The target is a bacterial monooxygenase.

Target sequence: MTTERVFMTDAVEYDAVGPIMRSGDIADAVIDAVAEDNPGRDVYVTDRGDYLHIHTLMDCRLTRASLERNLGRSYDLSMLEIEMPSFAGRMQTSDKEYRWYLKS

Starting nanobody binder, numbered sequentially along the chain: QLQLQESGPGLVKPSETLSLTCTVSGGSVSSSGYEWGWIRQPPGKGLEWIGDIDSRGIADYNPSLENRVTISVDTSKNQFSLKLSSVTAADTAVYYCARFARITESAYIMDVRGQGTLVTVSS

This is the structural model for those sequences.
Amino acid sequence: MTTERVFMTDAVEYDAVGPIMRSGDIADAVIDAVAEDNPGRDVYVTDRGDYLHIHTLMDCRLTRASLERNLGRSYDLSMLEIEMPSFAGRMQTSDKEYRWYLKS
Amino acid sequence: QLQLQESGPGLVKPSETLSLTCTVSGGSVSSSGYEWGWIRQPPGKGLEWIGDIDSRGIADYNPSLENRVTISVDTSKNQFSLKLSSVTAADTAVYYCARFARITESAYIMDVRGQGTLVTVSS
Repeated sequence: MTTERVFMTDAVEYDAVGPIMRSGDIADAVIDAVAEDNPGRDVYVTDRGDYLHIHTLMDCRLTRASLERNLGRSYDLSMLEIEMPSFAGRMQTSDKEYRWYLKS
Repeated sequence: QLQLQESGPGLVKPSETLSLTCTVSGGSVSSSGYEWGWIRQPPGKGLEWIGDIDSRGIADYNPSLENRVTISVDTSKNQFSLKLSSVTAADTAVYYCARFARITESAYIMDVRGQGTLVTVSS
């Protein structure tokens, strides 16, 4: 299955949820990991200069396993805080994943 | 220009209640279109959303914590607060207060975050 990345300047206004990341190698890997963790959903990347909005509609998962695979090394999810100053939606976390979702 | 500052004890004994206050300056806790809330990061763990409260006083909590958490607003002091009861060592974390701006009816973005304050749960 091929997951397409869609770069949209307008997507943030519509029920988009997910992390807001500092630009860099971690954010690049997060884009790929989100694509893998949300099959069948478009991944929207909006470049706001110093920060990237990496979102899917309504529900966005990011797993440790997919992030590590795309980085090519171990990466504790605790380190993500340094690279993720904000997020859209509600956030649920565990040892193995982050998930963003709409407020019901 | 909006600023958020956490305050409260840095050490809490097990089984007691963790209590923190966030003081808002450069804006009002009563402003519509915003929610006021708390996130935390335990040592070696990812960020965890705790909950938030809107201008009407309606709170929304992380299901994993909802039995132990209360968030409230004091408009006369322009503050909002967190109480987390029956704490254990697992509640040791850096706690941040935050403002969440509404993008749509159901979607919010955290647009302001405090500096954070470490709370240690220890005998």

All structures and binding effects described here are computed predictions, not experimental measurements.

Round 1. Binder D60, in CDR2, forms a salt bridge with target R90. Is D60I likely to strengthen binding?

Result: No, it probably weakens it, and the starting design remains the running best. The mutant cannot be placed reliably on the target, but losing the charge that pairs with R90 is a plausible cause.

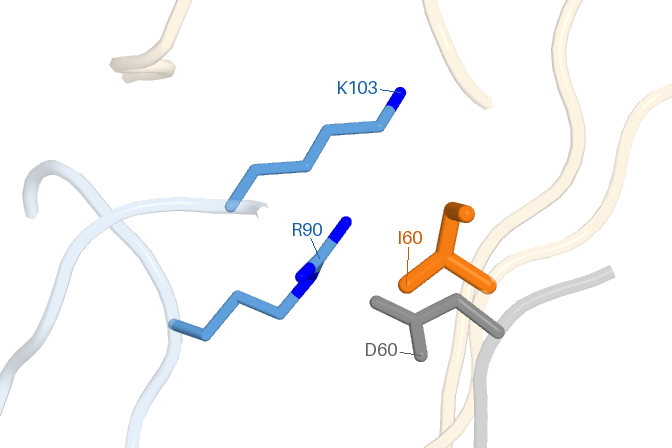
D60I beside target R90 and K103, with the old side chain gray, the new one orange and target residues blue. These views use one predicted model apiece and draw its polar contacts as dashes; the text counts only contacts that most of the models share.

Round 2. In CDR3, binder M110 rests against target S86 and F87 and hydrogen-bonds to both through its backbone. Is M110L bad news for binding?

Result: No, good news: predicted binding rises, and M110L joins the running best. Leucine makes the same contacts, so they do not explain the gain.

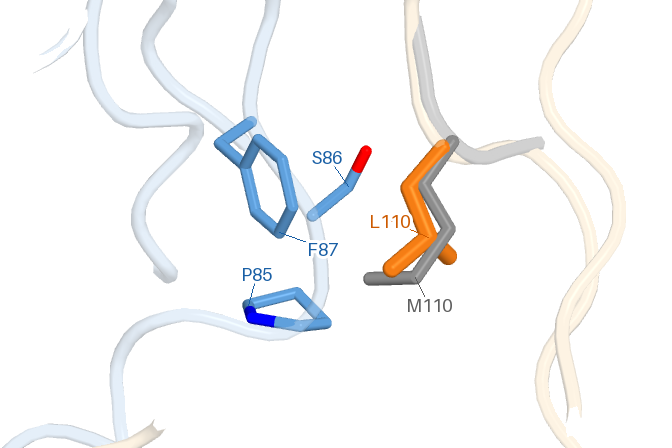
M110L with target P85, S86 and F87.

Round 3. Binder S106, in CDR3, touches target L102 and shares a backbone hydrogen bond with target K103. Does S106I strengthen binding?

Result: No, predicted binding gets much weaker, so serine stays. No dependable bound structure emerges. Isoleucine branches close to the backbone and may fit this stretch of loop poorly.

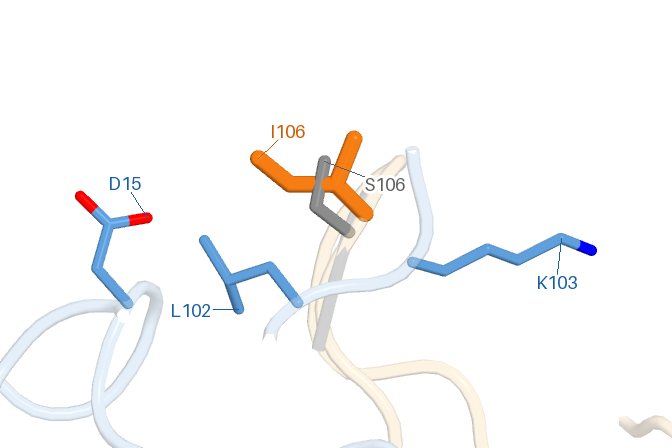
S106I with target D15, L102 and K103.

Round 4. In CDR3, binder T104 grazes target E13, Y14 and D15, while binder Y108 lies against target K103 and pairs backbones with target G89. Does T104L+Y108W hurt or help?

Result: It hurts predicted binding badly, and neither mutation is kept. The complex is too uncertain to show new contacts. Tryptophan may be too bulky here, but either change could be responsible.

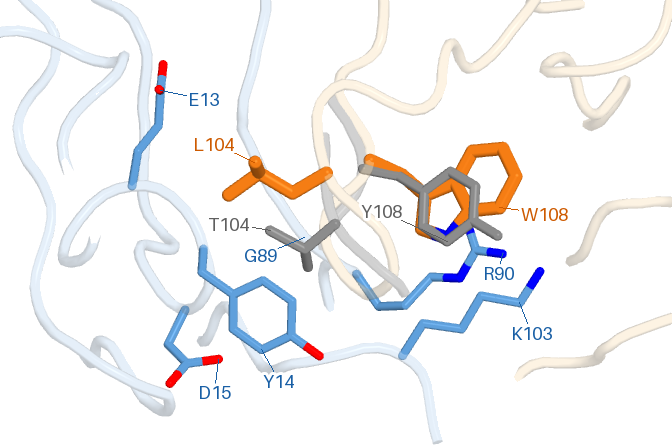
T104L+Y108W with target E13, Y14, D15, G89, R90 and K103.

Round 5. Binder R102, also in CDR3, has no consistent partner, while binder Y108 contacts target G89 and K103. Suppose R102Q+Y108V is introduced: what happens to binding?

Result: It likely improves, and both mutations enter the running best. Q102 also lacks a steady partner. V108 keeps the backbone bond and now nestles against G89 instead of K103. A compact side chain or the removal of a positive charge might help, but the effects cannot be separated.

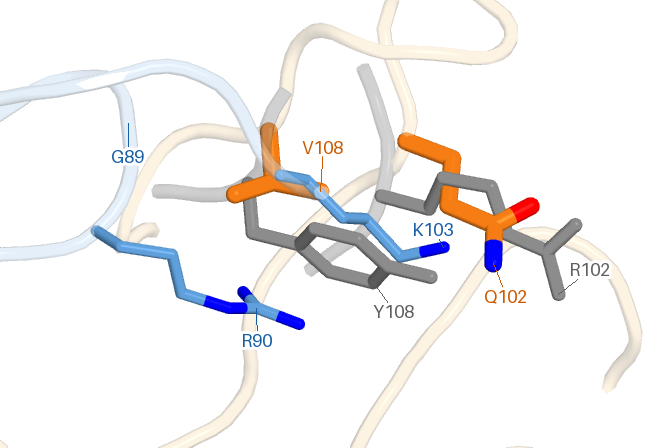
R102Q+Y108V with target G89, R90 and K103.

Round 6. Binder S106 still touches target L102 and bonds to the backbone of target K103. Is S106L likely to strengthen binding?

Result: No, it is probably neutral, and the running best stands. Leucine retains both contacts, though binder N62 loses its hydrogen bond to target Q92. Since leucine is as large as isoleucine, shape may explain round 3, although the surrounding binder has also changed.

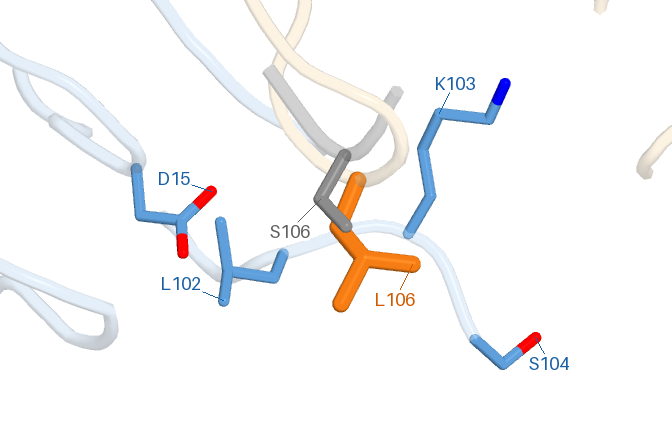
S106L with target D15, L102, K103 and S104.

Round 7. Binder V108 sits against target G89, their backbones hydrogen-bonded. Is V108S bad news for binding?

Result: No, the prediction is neutral, and valine stays. Serine gives up the packing but keeps the bond, and binder T104 gains contact with target D15. The backbone bond may matter more than valine's packing.

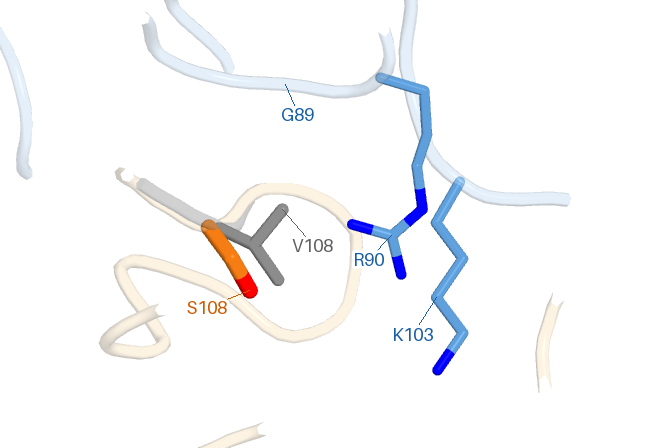
V108S with target G89, R90 and K103.

Round 8. In CDR3, binder I109 makes nonpolar contacts with target I20 and A88, while binder D111 has no regular partner. Does I109S+D111I strengthen binding?

Result: No, modelled binding falls sharply, and the pair is dropped. S109 reaches only A88, and I111 just brushes target S86. Binder V108 loses its packing against target G89, while binder Y96 gains a hydrogen bond to target E81. Losing hydrophobic contact with I20 is a likely cost, though D111I may contribute.

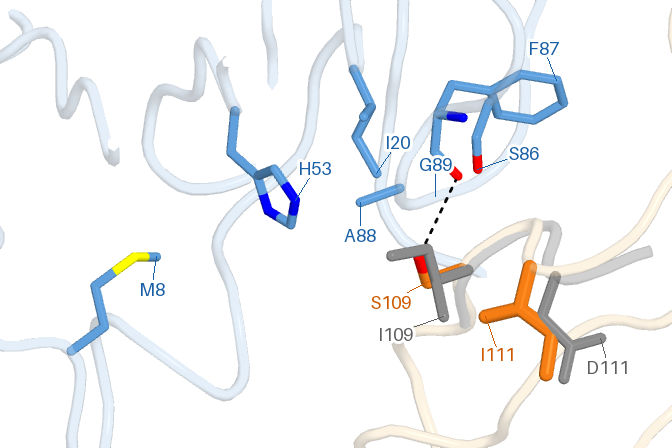
I109S+D111I with target M8, I20, H53, S86, F87, A88 and G89.

Round 9. Binder E35, in CDR1, forms salt bridges with target R90 and K103 and also leans on the latter. Does E35D hurt or help?

Result: Neither, by prediction, so glutamate stays. The shorter aspartate loses the packing but holds both bridges, suggesting that charge matters more than length. Elsewhere, binder S106 gains a hydrogen bond to target D15, and binder R99 approaches the similarly charged target R5.

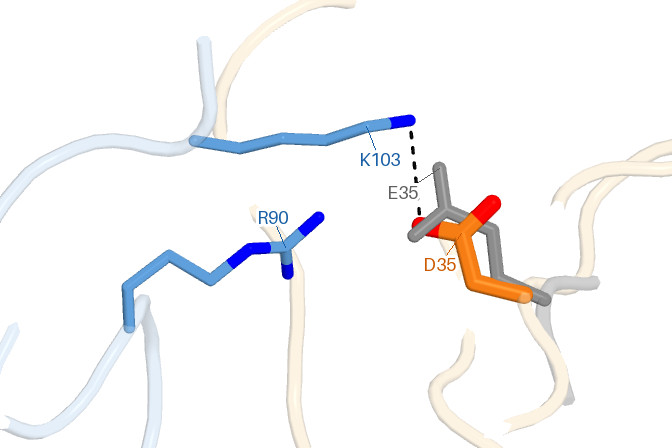
E35D with target R90 and K103.

Round 10. Binder T104 rests on target Y14, and binder V108 both touches and bonds to target G89. Suppose T104K+V108D is introduced: how does binding respond?

Result: It probably weakens, leaving the running best unchanged. K104 still touches Y14, and D108 keeps the backbone bond while trading its packing for a salt bridge with target R90. However, binder S106 loses its backbone bond to target K103. A shift in the loop, caused by either mutation, may outweigh the new bridge.

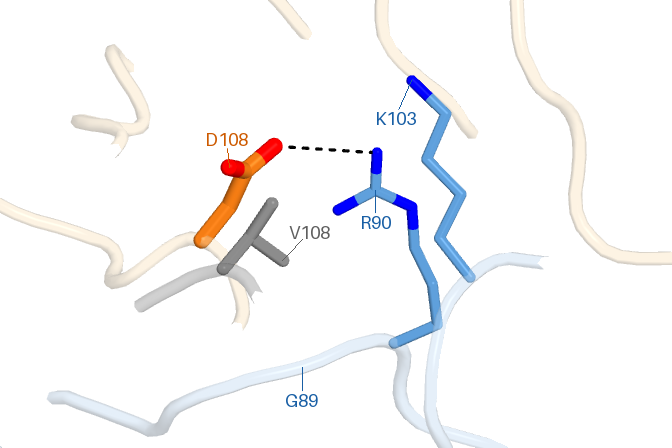
V108D with target G89, R90 and K103.

Round 11. Binder V108 retains its packing and backbone bond with target G89. Is V108L likely to strengthen binding?

Result: No, it is probably neutral and is not carried forward. Leucine keeps both contacts and also reaches target K103, while binder Y96 gains a hydrogen bond to target E81. Valine, serine and leucine fare alike, perhaps because all preserve the backbone pairing.

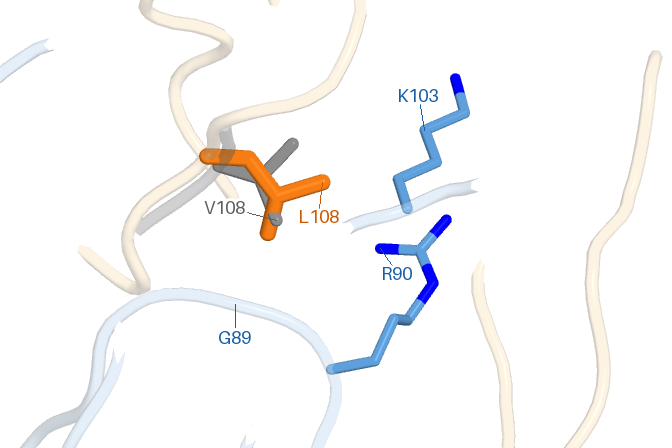
V108L with target G89, R90 and K103.

Round 12. Binder D111 makes no lasting contact with the target. Is D111A bad news for binding?

Result: Yes, predicted binding suffers, so aspartate stays. Alanine only skims target E4, which does not explain the loss. Aspartate might support the loop's shape or the overall charge balance.

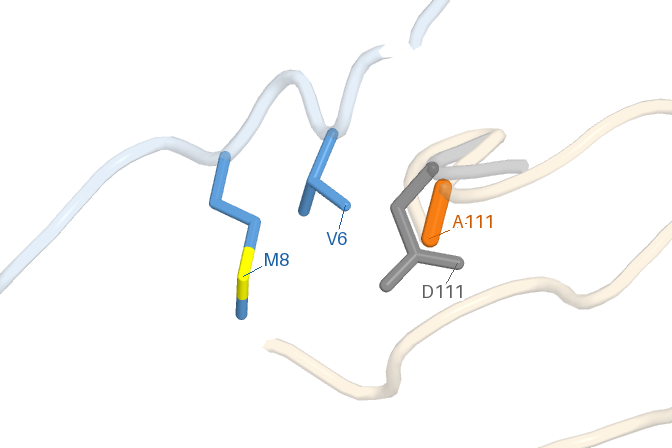
D111A with target V6 and M8.

Round 13. Binder L110 lies against target F87, and its backbone bonds to target S86 and F87. Does the reversal L110M strengthen binding?

Result: No, computed binding stays about the same, and leucine remains. Methionine keeps those contacts and adds packing against S86. Leucine's advantage in round 2 may therefore be modest or depend on the rest of the loop.

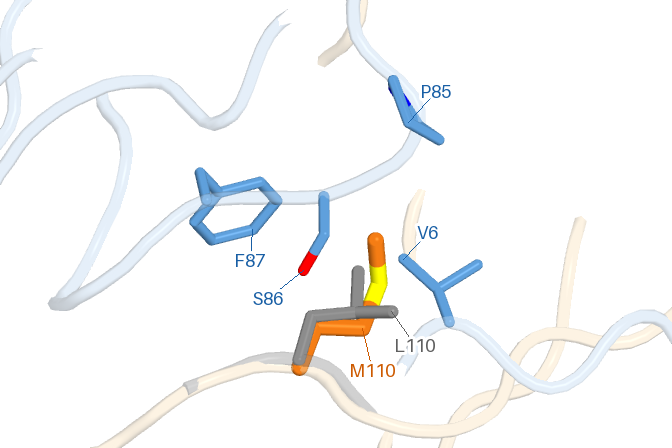
L110M with target V6, P85, S86 and F87.

Round 14. Binder F100, in CDR3, presses against target F87. Does F100V hurt or help?

Result: It is predicted to hurt greatly, so phenylalanine stays. No trustworthy bound arrangement is found. Valine is probably too short to replace the contact between two aromatic rings.

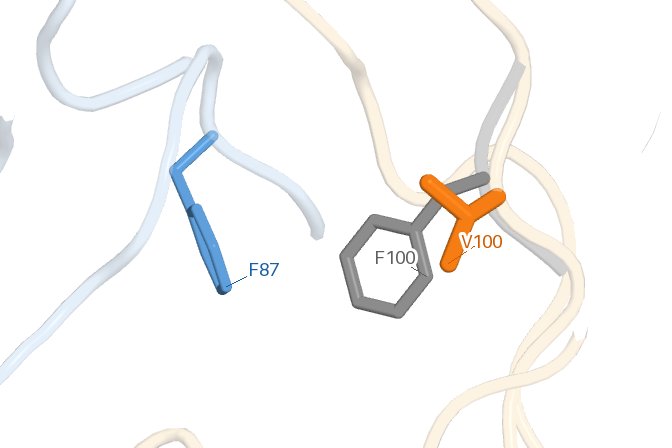
F100V with target F87.

Round 15. Binder D52, in CDR2, forms a salt bridge with target R90. Suppose D52I is introduced: what happens to binding?

Result: It probably weakens, and the mutation is set aside. Isoleucine touches R90 but cannot pair with its charge. As in round 1, this arginine appears to prefer acidic partners.

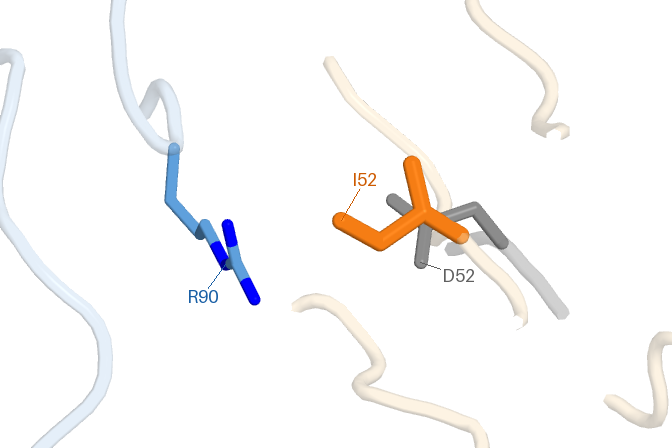
D52I with target R90.

Round 16. Binder A107, in CDR3, makes only glancing contact with target Y14 and D15. Is A107N likely to strengthen binding?

Result: Yes, a large gain is predicted, and A107N joins the running best. Asparagine hydrogen-bonds to the backbones of target Y14, A16 and G89 and rests against target L102. Its amide can both donate and accept hydrogen bonds, so it probably links target segments that alanine's methyl group cannot.

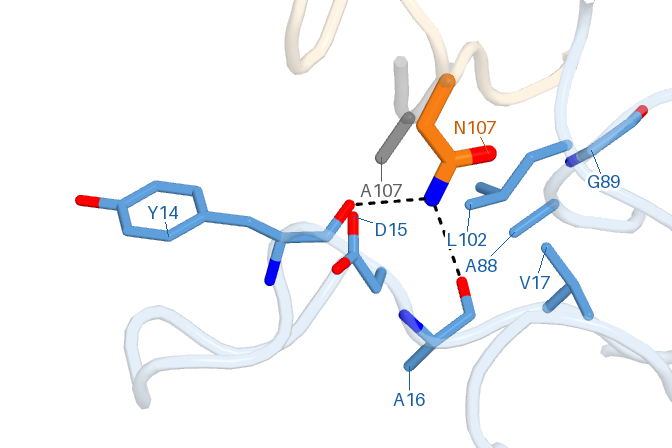
A107N with target Y14, D15, A16, V17, A88, G89 and L102.

The overall best design carries R102Q+A107N+Y108V+M110L and is predicted to bind far better than the start, with a confidently modelled interface.

Final sequence: QLQLQESGPGLVKPSETLSLTCTVSGGSVSSSGYEWGWIRQPPGKGLEWIGDIDSRGIADYNPSLENRVTISVDTSKNQFSLKLSSVTAADTAVYYCARFAQITESNVILDVRGQGTLVTVSS

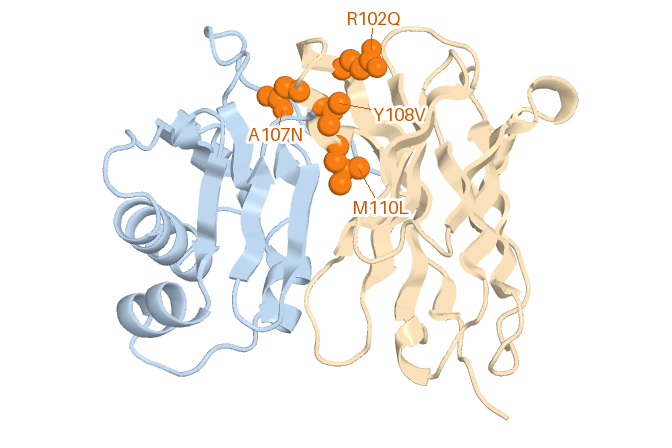
The whole final complex, with the target pale blue, the binder pale orange and side chains that differ from the start as orange spheres.

Against this target, the predictions favor a CDR3 whose backbone bonds to target S86, F87, G89 and K103 through binder positions 110, 108 and 106. Asparagine at binder 107 adds side-chain bonds to the target's backbone and gives the clearest predicted gain. They also favor an aromatic ring at binder 100 against target F87 and, less certainly, a hydrophobic side chain at 109 against target I20 and A88. Acids at binder 35, 52 and 60 suit target R90, with either acid serving at 35.

Binder 108 accepts valine, serine or leucine, and 110 accepts leucine or methionine. The predictions argue against isoleucine at binder 52, 60 or 106, shrinking F100, and removing D111 despite its lack of a steady partner. They also disfavor T104L+Y108W and T104K+V108D, although those changes are judged only as pairs.